# Minibinder variants against a bacterial HMA domain-containing protein

Target, a bacterial HMA domain-containing protein: MINEKIKIDGMSCGHCIMAVRKELSRLPLKIKDVSIGSAEIEYDEAKVTSDEIKKAINKAGYSIPDNLQG

Starting minibinder: GVEERLERAFQFLLRRVEESEDPERAAHLGFYLFAERIQRTMQDLEDRGLLSHEFAMAIFDFFDEKHAEMMRAVRRRLAQQ

Here is the predicted structure of the unmutated complex.
């Protein structure tokens, strides 16, 4: 199990929070918080990859900075 | 219930936007507060074991519909100015 706080670029509004929460909820992980600029999640690395998390955030319309992979 | 209370909160926000001298700013701030309230509601439901995946998806759909509704209201106000 990994507990991770992810920086998310491009978030500036309340729609951002729900969009990110919606896409992350499709993955088998626990969402602890989504705030402007970040999401805090807990997941089993055997079940969810960092690439799948990145794709979910991209689908919500935002991005993870390349210099923070962990 | 929850959906009825959230709808009432949205209607209050929508009225504030329609009455505002700056509808874009009112919608931006108001919808941020609305989203925070929904997240808190969802967290509370989850902590109590009352938030199924299907219910969560319904709440997200509700939020998307209200966002579209708010943007239409802003557009109407800007067209009147």
């Amino acid at each position: 199990m990994i507990n991770e706080k992810i920086k998310i670029d491009g978030m500036s509004c309340g729609h951002c929070i729900m969009a990110v929460r919606k896409e992350l909820s499709r993955l088998p992980l626990k969402i602890k918080d989504v705030s402007i600029g970040s999401a805090e999640i807990e997941y089993d690395e055997a079940k969810v990859t960092s690439d799948e998390i990145k794709k979910a955030i991209n689908k919500a319309g935002y991005s993870i900075p390349d210099n923070l992979q962990g | 219930g929850v959906e009825e209370r959230l709808e009432r909160a949205f209607q209050f926000l929508l009225r504030r936007v329609e009455e505002s001298e700056d509808p874009e700013r009112a919608a931006h701030l108001g919808f941020y507060l609305f989203a925070e309230r929904i997240q808190r509601t969802m967290q509370d439901l989850e902590d109590r074991g009352l938030l199924s995946h299907e219910f969560a998806m319904a709440i997200f759909d509700f939020f998307d519909e209200k966002h579209a509704e708010m943007m239409r209201a802003v557009r109407r106000r800007l067209a009147q100015q």

All structures and binding outcomes described here are predicted by computation, and none has been measured.

## Trial 1: E21R

Computed binding is essentially unchanged by E21R. Binder position 21 lies in a loop, where neither glutamate nor arginine keeps a stable contact with the target, so the reversed charge appears to have nothing to act on. The starting design remains the current lead.

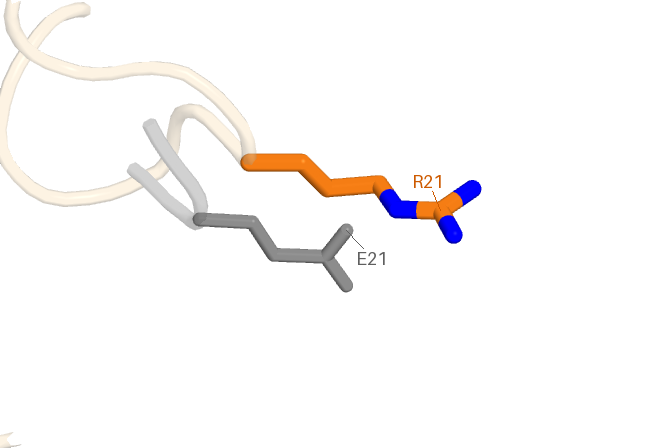
E21R, with the old side chain in gray and the new one in orange; target residues, blue in close-ups, are too distant to appear here. These views use one predicted model apiece and draw its polar contacts as dashes; the discussion ignores those that don't recur across predictions.

## Trial 2: E46P + F60W

E46P + F60W comes out behind in the prediction and is dropped. In the current lead, F60 on helix 3 rests against target M18, R21, K22 and S25, while E46 on helix 2 only grazes target R21 and I31. The variant cannot be placed reliably on the target. Proline may disrupt the helix, or tryptophan may be too bulky for the site; the trial does not separate these possibilities.

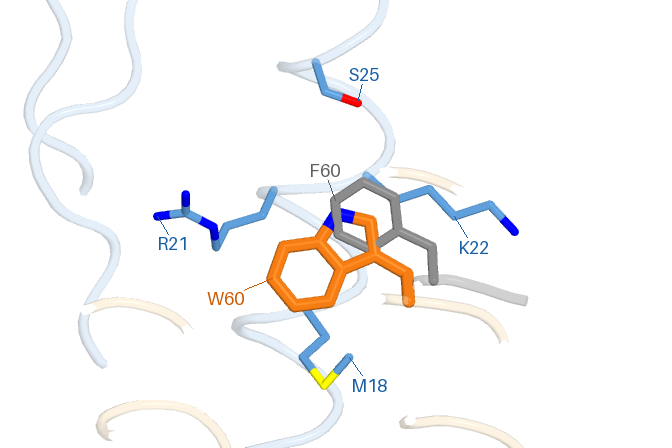
F60W with target M18, R21, K22 and S25.

## Trial 3: H67Y

H67Y is predicted to be neutral, and the current lead stays. The histidine on binder helix 3 lies against target H15, and tyrosine does the same. One aromatic ring seems to stand in for the other, with no new interaction from the hydroxyl.

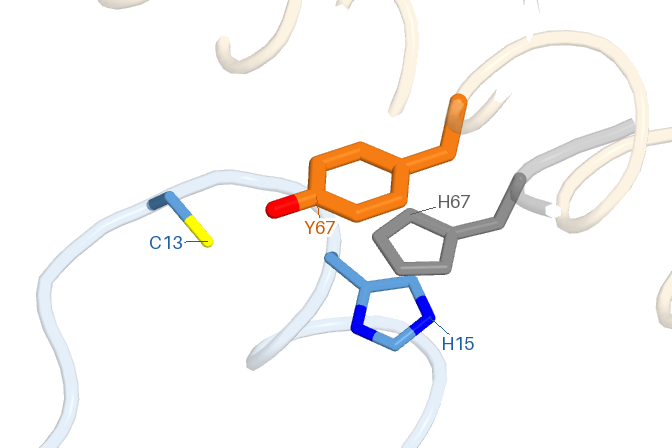
H67Y beside target C13 and H15.

## Trial 4: H28W

With H28W, the design comes out about level with the current lead. H28 on binder helix 2 touches target C13. Tryptophan keeps that contact, extends to target S12 and I36, and hydrogen bonds to the S12 backbone. Elsewhere, binder E36 comes close to target D33, and repulsion between these acids could offset any gain. The replacement is not kept.

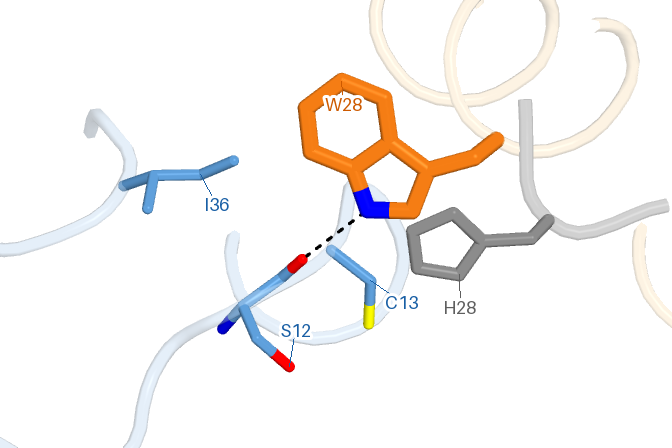
H28W with target S12, C13 and I36.

## Trial 5: F60D

F60D is expected to hurt binding and is set aside. The binder's phenyl ring covers target M18, R21, K22 and S25, and with aspartate in its place the prediction finds no dependable binding arrangement. Arginine and lysine have long hydrocarbon stems beneath their charged tips. Together with methionine, these probably form a surface that suits a ring better than a short acid.

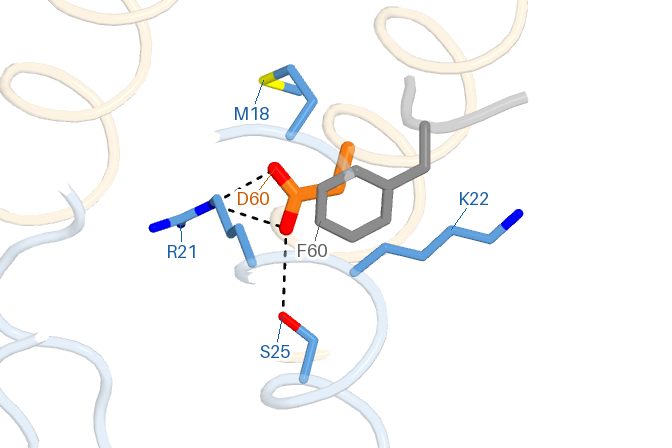
F60D facing target M18, R21, K22 and S25.

## Trial 6: H67W

Computed binding holds steady with H67W, which is not carried forward. Like histidine and tyrosine at this helix 3 position, tryptophan leans on target H15. The larger ring finds no further partner, suggesting that extra aromatic surface has little to offer here.

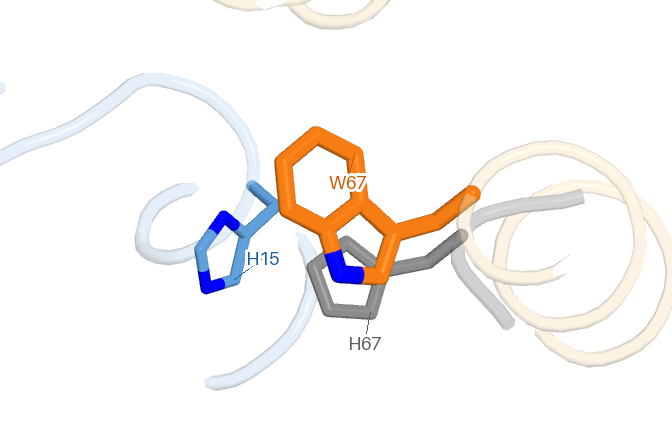
H67W next to target H15.

## Trial 7: Q11R

Q11R is expected neither to help nor to hurt. The position is on binder helix 1, and neither glutamine nor the longer, positively charged arginine engages the target consistently. The current lead is unchanged.

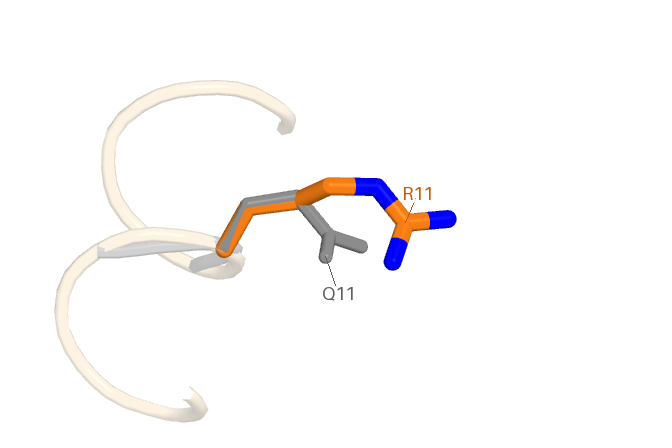
Q11R, with the old binder overlaid on the new pose and no target residue near enough to draw.

## Trial 8: F60L + D64A

Computed binding goes down with F60L + D64A, so neither replacement is kept. The pair removes two features of binder helix 3: the ring that lies across target M18, R21, K22 and S25, and the acid that forms a salt bridge with target K22. No trustworthy complex emerges. Leucine is hydrophobic but lacks phenylalanine's broad, flat face, although the lost salt bridge could also be responsible.

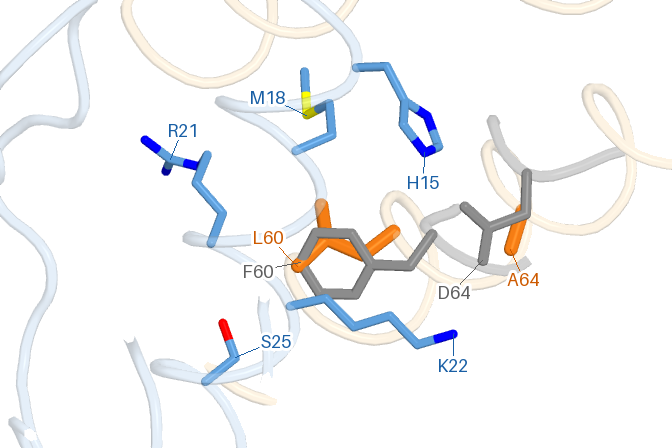
F60L + D64A with target H15, M18, R21, K22 and S25.

## Trial 9: Q39W + F60D

The combination Q39W + F60D is predicted to be deleterious and is discarded. Q39 on binder helix 2 fits against target R21 and V34, hydrogen bonding to R21 and to the V34 backbone. Tryptophan is unlikely to reproduce both bonds, but the variant's placement is too uncertain to tell. Because F60D is unfavorable alone, the effect of Q39W remains unknown.

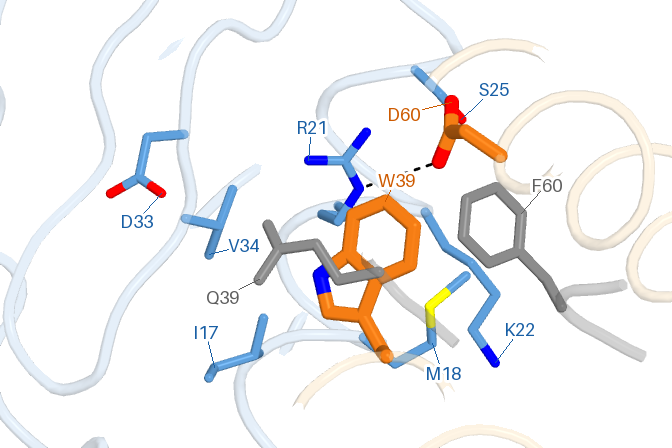
Q39W + F60D among target I17, M18, R21, K22, S25, D33 and V34.

## Trial 10: D61A

D61A leaves computed binding about where it was. D61 on binder helix 3 makes only a glancing contact with target K22, and alanine has no lasting contact at all. Despite the opposite charges, that pairing seems to contribute little. The current lead retains D61.

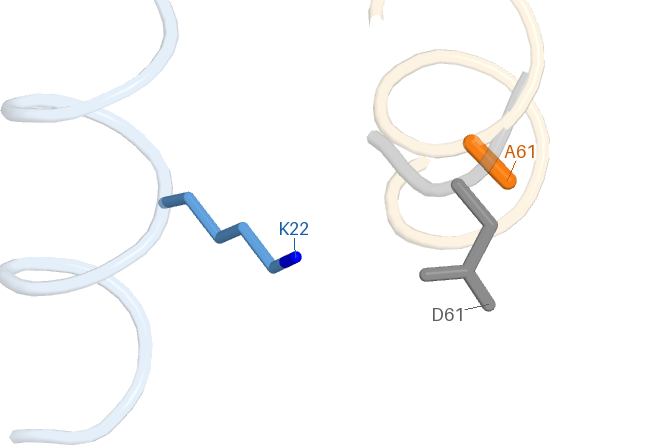
D61A near target K22.

## Trial 11: F60Q

F60Q falls behind the current lead in the prediction and is not adopted. Without the binder's ring against target M18, R21, K22 and S25, the model again fails to settle on a bound position. Glutamine is uncharged, so the trouble with aspartate probably goes beyond charge: both give up a broad nonpolar surface.

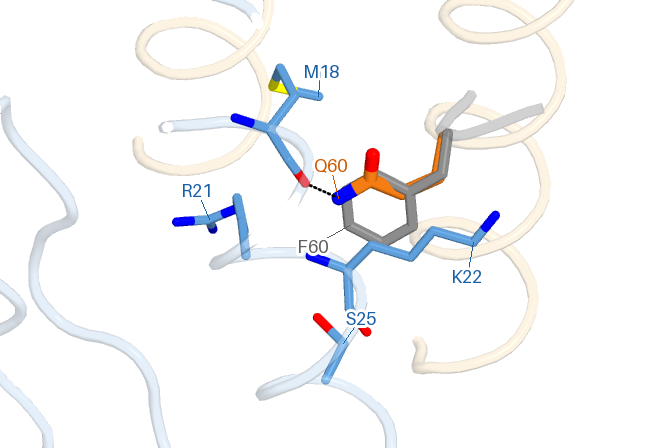
F60Q with target M18, R21, K22 and S25.

## Trial 12: Q43N

Computed binding goes up sharply with Q43N, and this variant becomes the current lead. Glutamine at this helix 2 position only brushes target R21 and K32. Asparagine, one methylene shorter, hydrogen bonds to target R21 and to the backbone of target K32, apparently holding the same amide group at a more useful distance.

Other helix 2 residues also engage. Binder M42 settles against target R21, and binder D47 forms a salt bridge with target K30. The gain may therefore reflect better seating of the whole helix, even though binder E36 now sits near the like charge of target D33.

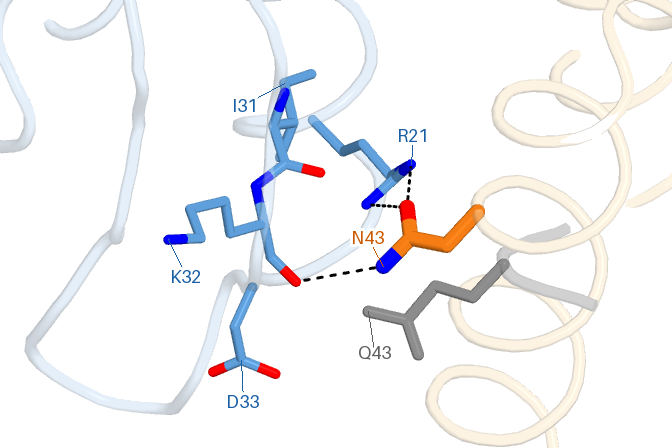
Q43N with target R21, I31, K32 and D33.

## Trial 13: F60D

Made on the design carrying N43, F60D comes out far behind in the prediction. Binder F60 here contacts target M18, R21 and K22, whereas aspartate reaches only K22, forming a salt bridge with it. Binder N43 also gains a hydrogen bond to the target I31 backbone. These polar additions apparently cannot make up for the lost packing over M18 and R21, and the current lead keeps F60.

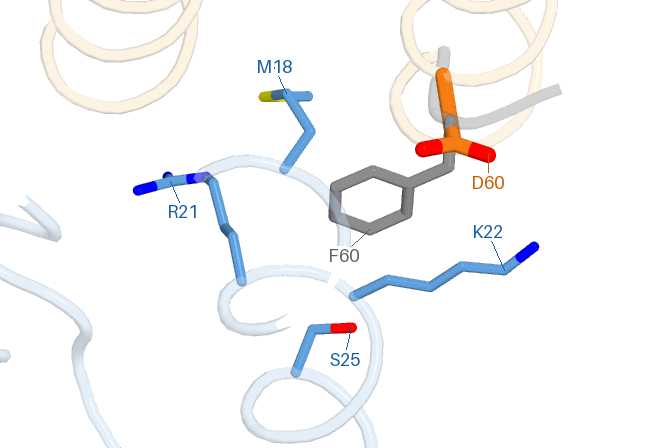
F60D alongside target M18, R21, K22 and S25.

## Trial 14: F31M

F31M is predicted to be beneficial and joins Q43N in the current lead. F31 on binder helix 2 has no persistent target contact, and methionine only skims target G14. One turn along the helix, binder A35 gains contact with target M18. A more flexible side chain may let this stretch fit more closely, but the direct contacts of position 31 do not explain the gain.

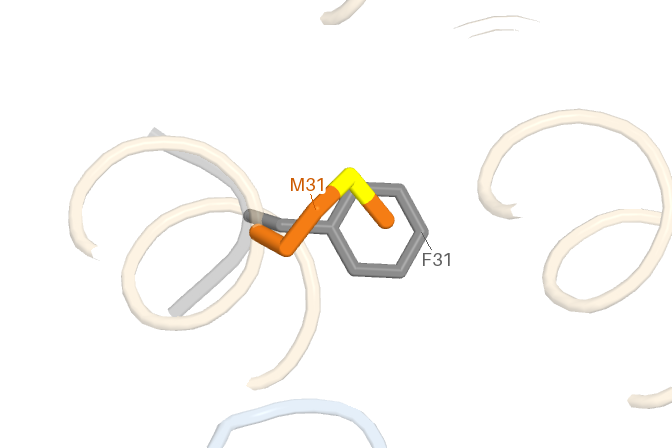
F31M, with no target residue close enough to be shown.

## Trial 15: A35T + I38K

A35T + I38K is expected to hurt binding severely and is rejected. On binder helix 2, A35 nestles against target G14, I17 and M18, and I38 also touches M18. The variant yields no reliable docked structure. The branched threonine may crowd a space suited to alanine, and lysine would put a charge beside a nonpolar methionine. Either replacement, or both, could account for the loss.

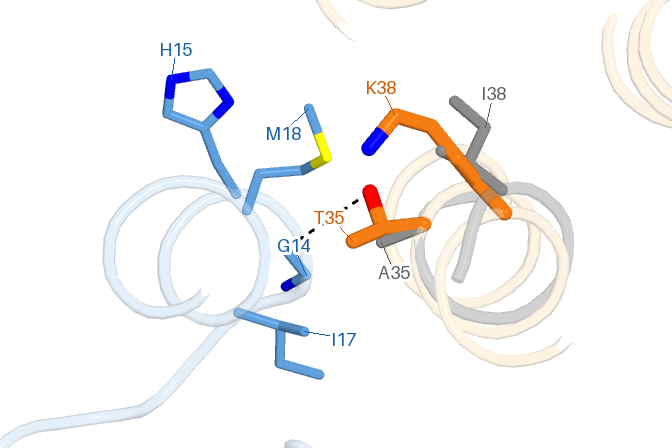
A35T + I38K with target G14, H15, I17 and M18.

## Trial 16: L29E + E36K

L29E + E36K comes out ahead in the prediction, and both helix 2 replacements enter the current lead. Binder E36 holds a negative charge close to target D33. Lysine turns this into a salt bridge and adds hydrogen bonds to target S35 and the target V34 backbone. Binder Q39 also gains a hydrogen bond to D33.

Binder position 29 makes no regular target contact as either leucine or glutamate. The contacts thus point to E36K as the likelier contributor, though neither replacement is tested alone.

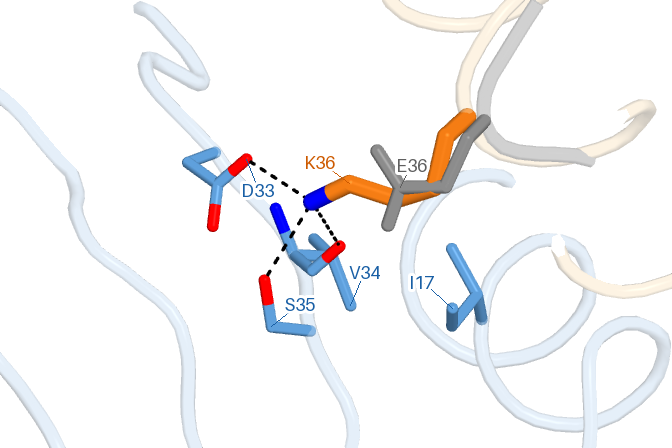
E36K with target I17, D33, V34 and S35.

## Trial 17: Q39S + D47L

With Q39S + D47L, computed binding goes down, and the current lead stands. Binder Q39 lies against target R21, D33 and V34, hydrogen bonding to the first two and to the backbone of the third. Serine, probably too short to span them, retains only a packing contact with R21. Farther along helix 2, leucine loses the salt bridge from binder D47 to target K30 and offers no contact in return. The cost cannot be divided between the two replacements.

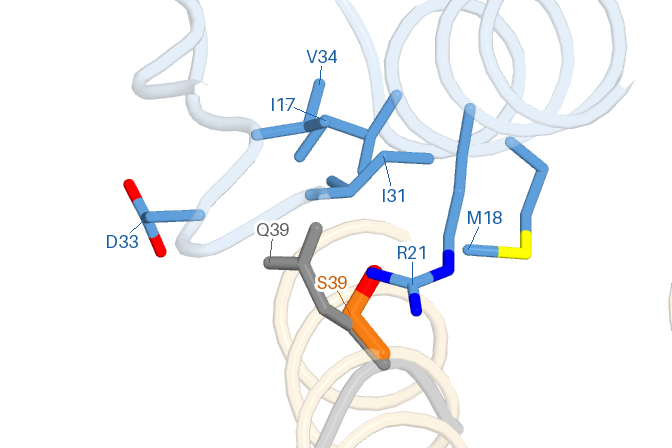
Q39S among target I17, M18, R21, I31, D33 and V34.

## Trial 18: M42L

The prediction treats M42L as neutral. Methionine and leucine both sit against target R21, so either hydrophobic side chain seems adequate at this helix 2 position. A salt bridge appears between binder E46 and target K30 without a clear benefit, and the replacement is not retained.

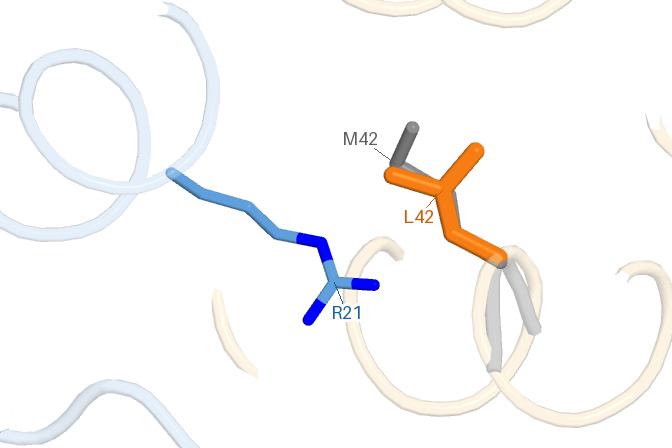
M42L beside target R21.

## Trial 19: A68R

A68R makes no appreciable difference to computed binding and is left out. Neither alanine nor arginine at this helix 3 position holds a contact with the target. Binder E46 again pairs with target K30, perhaps adding little because that lysine already has binder D47 as a partner in the current lead.

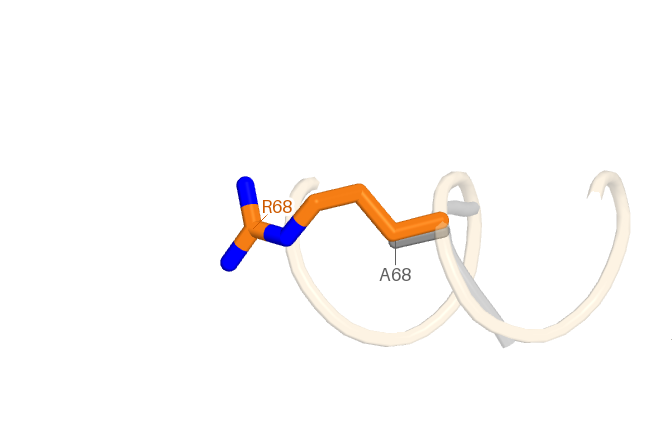
A68R, with no target residue within drawing range.

## Q43N + F31M + L29E + E36K

The best design in the series carries Q43N + F31M + L29E + E36K. It comes out far ahead of the starting design in the prediction, and its interface is modelled with confidence.

Final sequence: GVEERLERAFQFLLRRVEESEDPERAAHEGMYLFAKRIQRTMNDLEDRGLLSHEFAMAIFDFFDEKHAEMMRAVRRRLAQQ

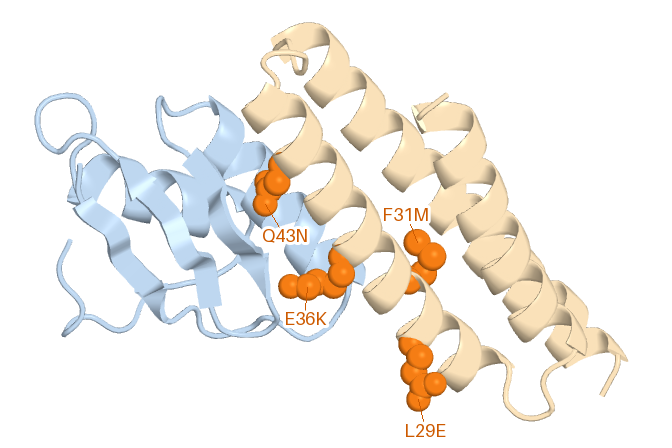
The final complex, with the target in pale blue, the binder in pale orange and side chains that differ from the start as orange spheres.

## What this target wants from a binder

The predictions favor nonpolar cover for the target helix, especially around M18 and R21. Binder A35, I38 and M42 supply it from helix 2, with F60 and F63 from helix 3, while Y32 rests on target I17 and I36. Phenylalanine at position 60 has the strongest support: aspartate and glutamine each lower computed binding, and leucine and tryptophan appear only in pairs that also fall behind. A small residue at 35 and a hydrophobic one at 38 look preferable, though they are tested only together. Position 42 accepts methionine or leucine, and position 31 favors methionine over phenylalanine despite little direct contact.

Along the target strand from K30 to S35, the predictions favor polar side chains of suitable length and charge. Binder Q39 and N43 link target R21 to the strand's backbone, with the shorter amide strongly preferred at 43. Binder K36 complements target D33, and binder D47 complements target K30, although the outcomes supporting Q39, K36 and D47 come from paired replacements.

The changes to avoid are polar residues in place of binder F60, added bulk and charge at 35 and 38, an acid facing target D33, and loss of the polar links at 39 and 47. Larger rings at binder 28 or 67, and charge changes at 11, 21, 61 or 68, are expected to make little difference.